User: The target is a PQQ-binding-like beta-propeller repeat protein from Thermococcus, possibly just one domain.

Target sequence: MVFDVVSTEKGILLAGERDGEFYVAKLGEKNEINWEKSFENGAAIVLEPVKRGILVGGELHGRAVLVKISKEGELLWKKELWENGWIQVVKQDGDRLFAAGVIESEGKGYMGIEFLKEGIL

Starting nanobody, numbered sequentially along the chain: QVQLVESGGGLVQAGGSLRLSCAASGRTFSLFAMGWFRQAPGKERESVAAIRWFGGSTHYADSVKGRFTISRDNSKNTVYLQMNSLKPEDTAVYYCAAVEVLGVLTPETAQYWGQGTQVTVSS

Computed backbone of the complex, before any changes:
Amino acid sequence: MVFDVVSTEKGILLAGERDGEFYVAKLGEKNEINWEKSFENGAAIVLEPVKRGILVGGELHGRAVLVKISKEGELLWKKELWENGWIQVVKQDGDRLFAAGVIESEGKGYMGIEFLKEGIL
Amino acid sequence: QVQLVESGGGLVQAGGSLRLSCAASGRTFSLFAMGWFRQAPGKERESVAAIRWFGGSTHYADSVKGRFTISRDNSKNTVYLQMNSLKPEDTAVYYCAAVEVLGVLTPETAQYWGQGTQVTVSS
């Protein structure tokens, strides 16, 4: 399942889920697969390319996460933002970065938002 | 479209167990979550348990935590509800439901519903 597609200077990035796993891929200018990565159980929902890699919001093991990967698809770090839910928005605004999504509590969804320091870029 | 078919309901004594099944057919690759709701006579339909189609993330109502377990078999497009230590208060029609969009599965967000299966727990 594909949740996000982002154009890059030299191709496109895909975020989604493959066989229950958090999935990211890069296609080149001729739509060839440059790389693809599957991680733990979950889904990659949103992509935000940044200066030194790609931020990926989504869900791992039911937890709302932000993941940073290199432009070559290697995991740099992952950060849990809240225990139940997912991230579906990641945006840069100058030096500010924020992530937003759903906090799941007692069978209901609530809006969650996290403001992130520039050093995460 | 998606079709949901429940099975496994019935009559059971308090303290007993039942396993409900919900088979999904059609365009199941677009589902975000599936789950179980229940409605007792004279009451509103309430959430019981939910599971995301990918990743296996689960949620339970407080009244069933530790007694009920939701699970899925992707090879059969089927979601299960294992109900243990059943109480008379669990007596209800149990409905399977699903949602395609990003969101939490609730009675208001559900896009597909099964016909329901009766569970009756006797004293």

Model: All structures and changes in binding described here are computed, with no measurement to confirm them.

User: What does the first round's swap, L31→V in the binder's CDR1, do?

Model: The predicted effect is positive, so this becomes the running best. Both side chains only graze target M1, leaving the gain unexplained.

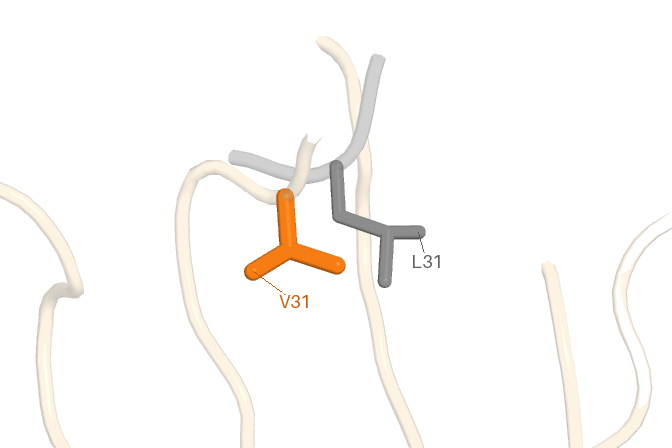
L31→V, with no target residue near enough to draw; close-ups show old side chains gray, new ones orange and target residues blue. Here and below, any dashes link polar atoms that lie close in one sampled model; a bond that most other predictions lack is treated as absent in the text.

User: And F32→L, next door?

Model: It is predicted to diminish binding and is dropped. F32 rests against target W86, whereas leucine finds no stable contact, probably for lack of reach. Binder R52 and S57 also lose hydrogen bonds to target N84.

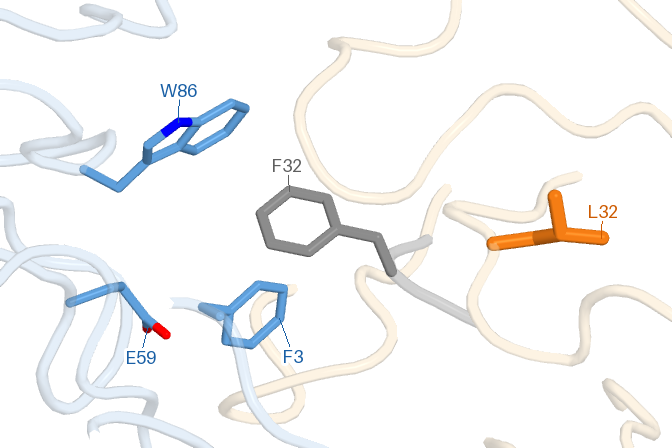
F32→L beside target F3, E59 and W86.

User: What about G55→S in CDR2?

Model: This design is more likely to bind, by the model, and is kept. Glycine only skims the surface, while serine hydrogen-bonds to target E59 and nestles against it and H61. That plausibly outweighs binder F54 losing contact with target A43.

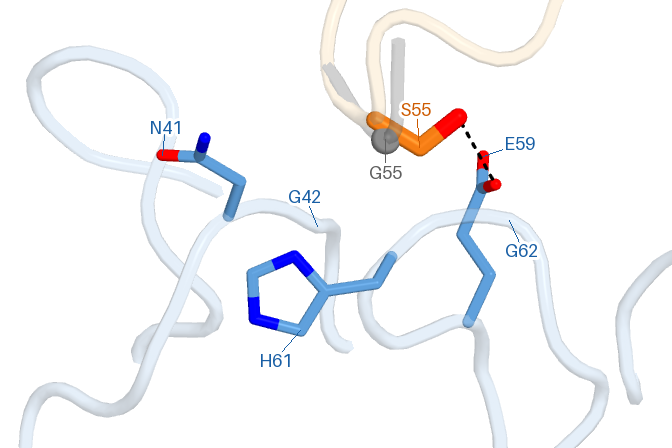
G55→S with target N41, G42, E59, H61 and G62.

User: How does F32→V fare?

Model: The predicted effect is strongly negative, so F32 stays. Phenylalanine leans on target W86, but with valine the model cannot place the binder reliably. Alongside the leucine result, this suggests the position needs a large side chain.

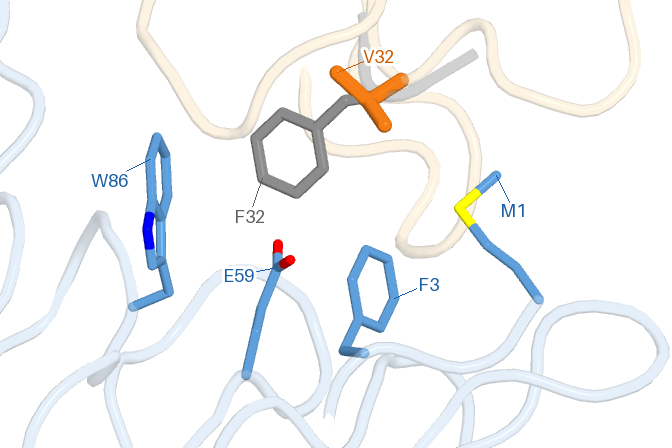
F32→V near target M1, F3, E59 and W86.

User: What happens with H59→Y in CDR2?

Model: It is predicted to boost binding and joins the running best. Both rings lie against target E106 and G107, and tyrosine actually gives up histidine's hydrogen bond to the G107 backbone. The contacts offer no clear reason for the improvement.

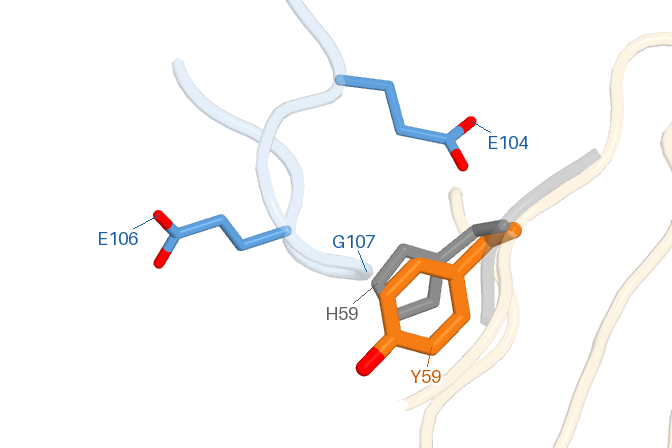
H59→Y with target E104, E106 and G107.

User: Next, Y59→H + L102→G?

Model: The pair is much less likely to bind, by the model, and is discarded. Histidine still meets target E106 and G107. In CDR3, glycine gives up leucine's packing against target F3, I45, W86 and Q88. Uncovering that largely hydrophobic patch probably hurts, but the previous gain is undone too.

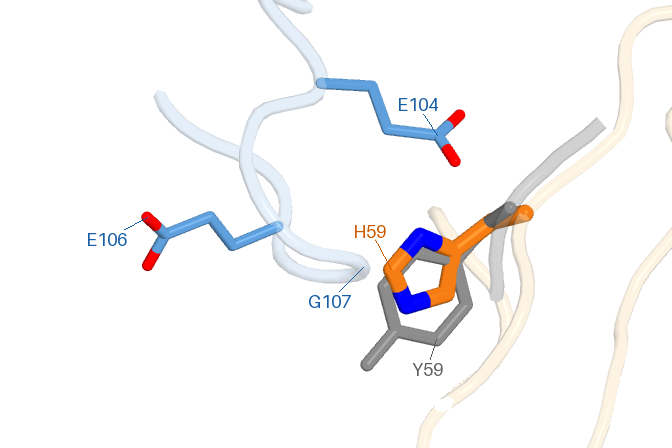
Y59→H beside target E104, E106 and G107.

User: And F32→W + G103→S?

Model: Together they have a positive predicted effect, and both carry forward. Where phenylalanine engages only target W86, tryptophan's broader ring also reaches F3, A43, I45 and E59. Binder position 103 just brushes W86 either way. Tryptophan looks the likelier contributor, though neither swap is tried alone.

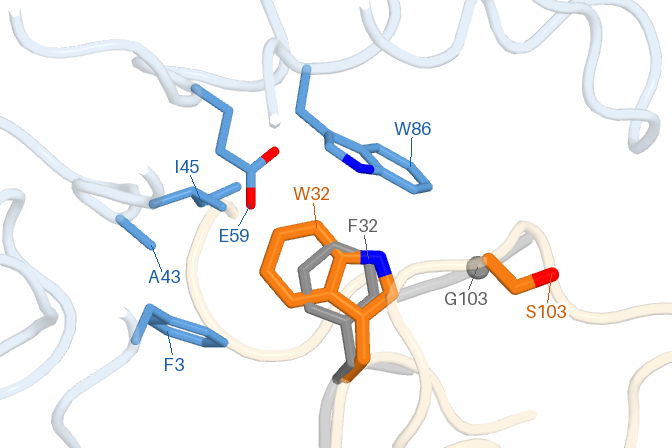
F32→W + G103→S with target F3, A43, I45, E59 and W86.

User: What comes of W32→V + L102→V?

Model: This is predicted to diminish binding sharply and is set aside. The original side chains both cover target F3, I45 and W86, and with two valines no trustworthy bound arrangement emerges. Valine at 32 does similar damage by itself, so the cost at 102 is unknown.

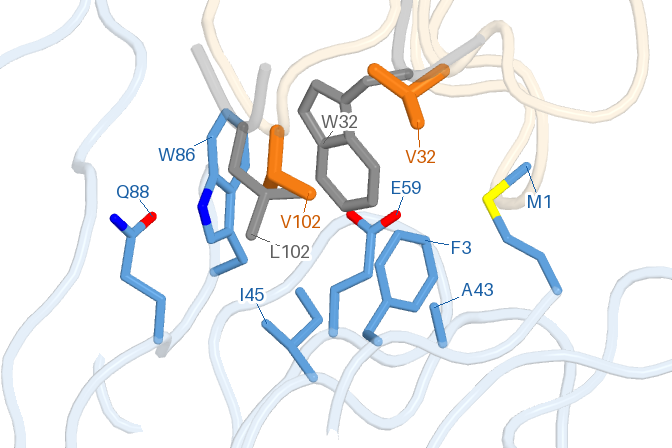
W32→V + L102→V around target F3, A43, I45, W86 and Q88.

User: How about V104→L in CDR3?

Model: By the model, the binder is far less likely to bind, so valine remains. Leucine keeps contact with target W86, E104, K108 and G109 but loses G107, while binder L102 leaves target Q88. Such small shifts hardly explain the drop, though the site may be too snug for a longer side chain.

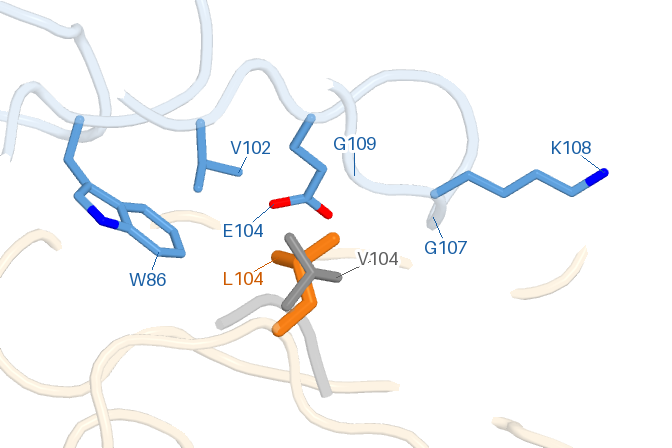
V104→L with target W86, V102, E104, G107, K108 and G109.

User: And L102→I + V104→N?

Model: Their predicted effect is heavily negative, and neither is kept. Isoleucine holds target F3, I45 and W86, losing only Q88. Asparagine hydrogen-bonds to target E104 but abandons valine's packing on W86 and G107 through G109. A polar group may suit this spot poorly, although either swap could contribute.

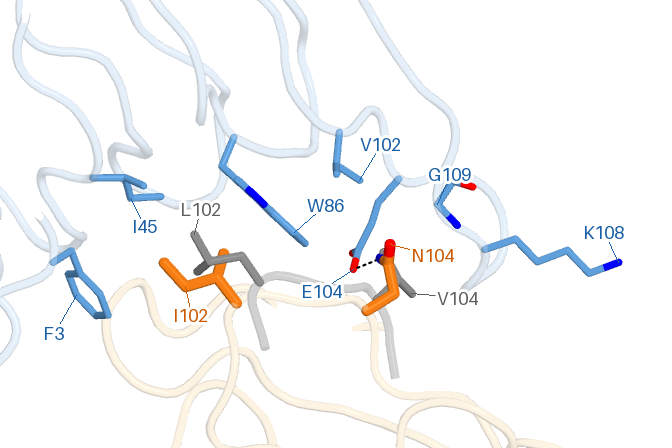
L102→I + V104→N with target F3, I45, W86, E104, K108 and G109.

User: What does S57→R + L102→F do?

Model: The pair is predicted to boost binding and becomes the running best. In CDR2, serine hardly reaches target G62 and N84. Arginine lies against both, forms a salt bridge with E83 and hydrogen-bonds to its backbone. Phenylalanine retains target F3, I45 and W86 without Q88, while binder W32 lets go of F3. Charge pairing or aromatic packing could account for the gain.

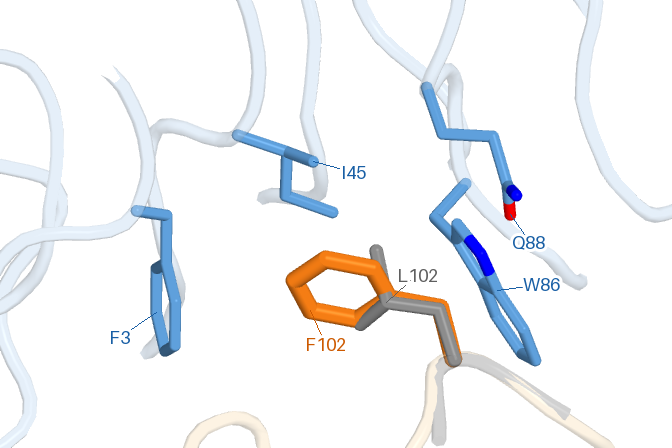
L102→F against target F3, I45, W86 and Q88.

User: What about R52→S + R57→S, both in CDR2?

Model: These are predicted to diminish binding greatly, so both arginines stay. R52 forms salt bridges with target E59 and E104, hydrogen-bonds to N84 and the G62 backbone, and rests on W86. R57 pairs with target E83. The serines make only glancing contact, presumably lacking the length and charge these glutamates favor.

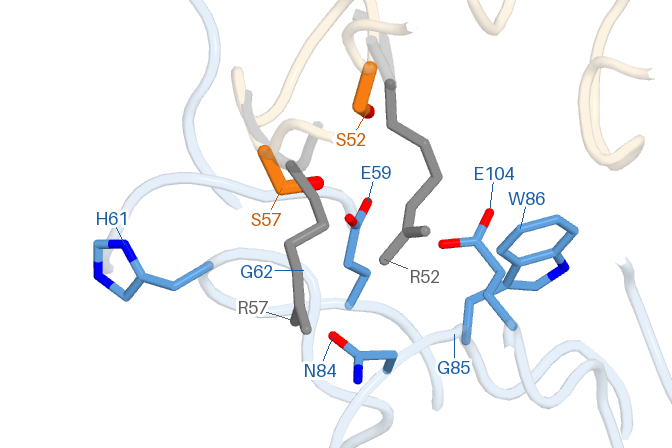
R52→S + R57→S with target E59, H61, G62, N84, W86 and E104.

User: And F54→G + Y59→L?

Model: The predicted effect is steeply negative, and the running best stands. In CDR2, glycine forfeits F54's packing against target F3, E17 and G42. Leucine merely grazes the loop where tyrosine lies on target E106 and G107. With both rings gone at once, the blame cannot be divided.

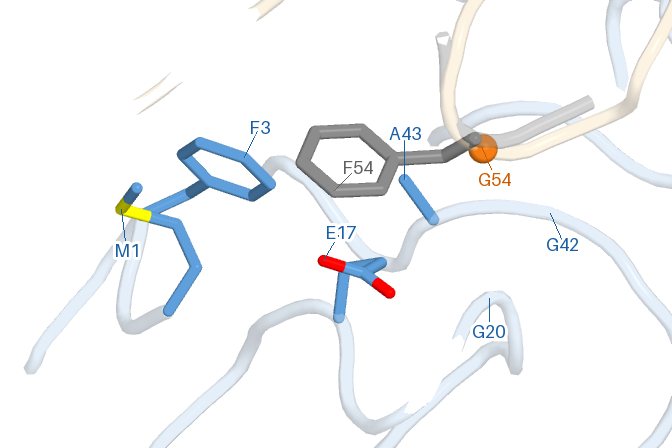
F54→G near target F3, E17, G20 and G42.

User: How does W32→R + L105→I turn out?

Model: It is less likely to bind, by the model, and is not adopted. Arginine touches only target F3, replacing tryptophan's spread over A43, I45, E59 and W86. CDR3 position 105 scarcely meets target G107 before or after. Losing the broad ring is the likelier cause, which would mean length alone is insufficient at 32.

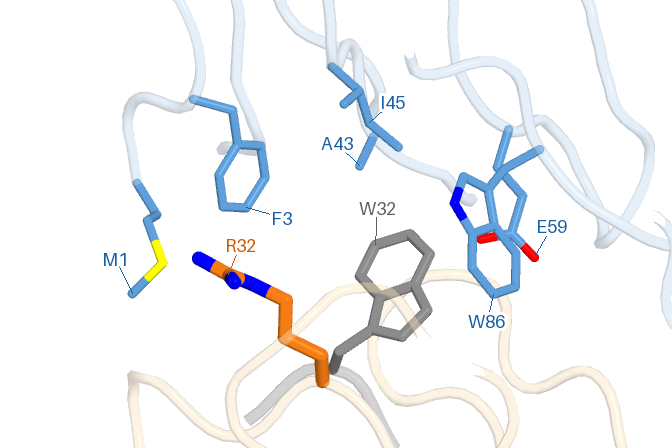
W32→R with target F3, A43, I45, E59 and W86.

User: What about S30→L + R52→M?

Model: A large negative effect is predicted, so both are rejected. Beforehand, S30 in CDR1 touches target M1 and R52 bridges target E59 and E104. Afterward, the model finds no dependable placement. Uncharged methionine cannot form those salt bridges, a plausible cause, though leucine may also matter.

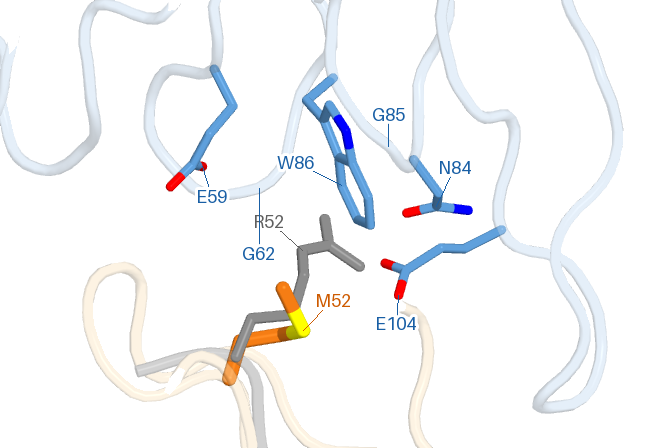
R52→M among target E59, G62, N84, W86 and E104.

User: And F54→N?

Model: The predicted effect is about neutral, and F54 is retained. Asparagine trades packing on target F3, E17 and G42 for contact with G20 and a hydrogen bond to the G42 backbone, while its own backbone bonds to N41. Binder S55 loses its hold on target E59 and H61. The gains and losses seem to cancel, so a ring appears optional here.

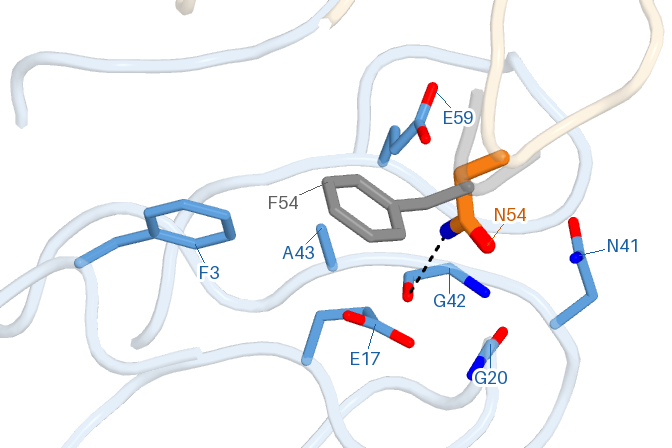
F54→N with target F3, E17, G20, N41, G42 and E59.

User: What does F102→G do?

Model: It is predicted to diminish binding, so phenylalanine stays. Its packing on target F3, I45 and W86 gives way to faint contacts. Binder W32 and V101 pick up F3, but apparently cannot replace a hydrophobic side chain at 102.

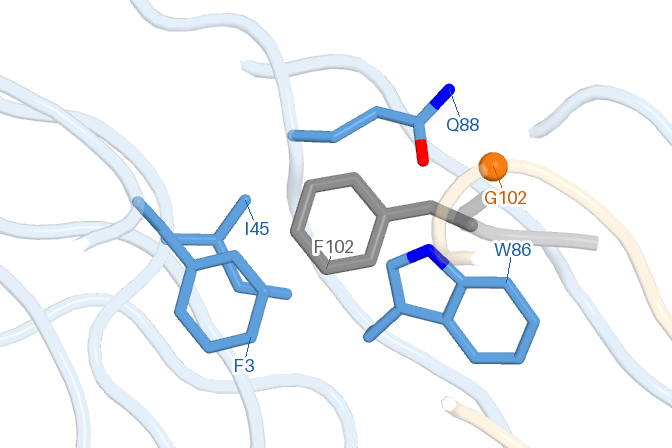
F102→G beside target F3, I45, W86 and Q88.

User: Which design is best overall?

Model: The one carrying L31→V + F32→W + G55→S + S57→R + H59→Y + L102→F + G103→S. By the model, it is far more likely to bind than the start, and its interface is predicted with confidence.

Its sequence: QVQLVESGGGLVQAGGSLRLSCAASGRTFSVWAMGWFRQAPGKERESVAAIRWFSGRTYYADSVKGRFTISRDNSKNTVYLQMNSLKPEDTAVYYCAAVEVFSVLTPETAQYWGQGTQVTVSS

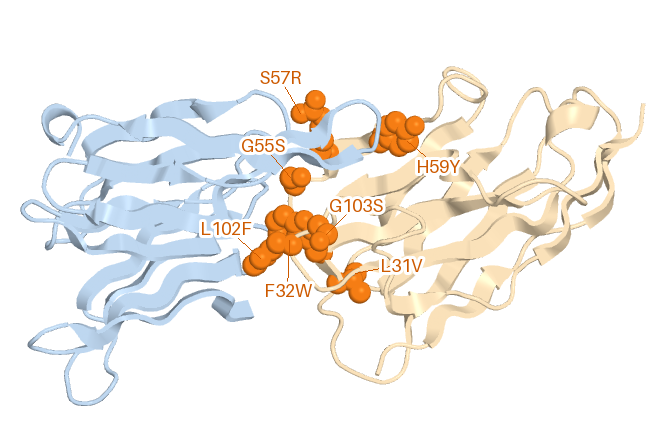
The final complex, with the target pale blue, the binder pale orange and side chains that differ from the start as orange spheres.

User: So what does this target want from a binder?

Model: The predictions favor covering the hydrophobic patch at target F3, I45 and W86, using a large aromatic at binder 32 and phenylalanine or leucine at 102. Beside it, compact valine at binder 104 fits against target W86, E104, K108 and G109.

They also favor arginines at binder 52 and 57, facing target E59, E104 and E83, though the evidence comes from paired swaps. Serine at binder 55 supplies a hydrogen bond to target E59, and tyrosine at binder 59 suits the target's E106 and G107 loop. Binder 54 accepts phenylalanine or asparagine.

They argue against smaller aliphatic residues at binder 32, glycine at 102 and leucine at 104. Judging from paired swaps only, it also seems best to avoid arginine at 32, asparagine at 104, losing the charge at 52, or stripping both rings from 54 and 59.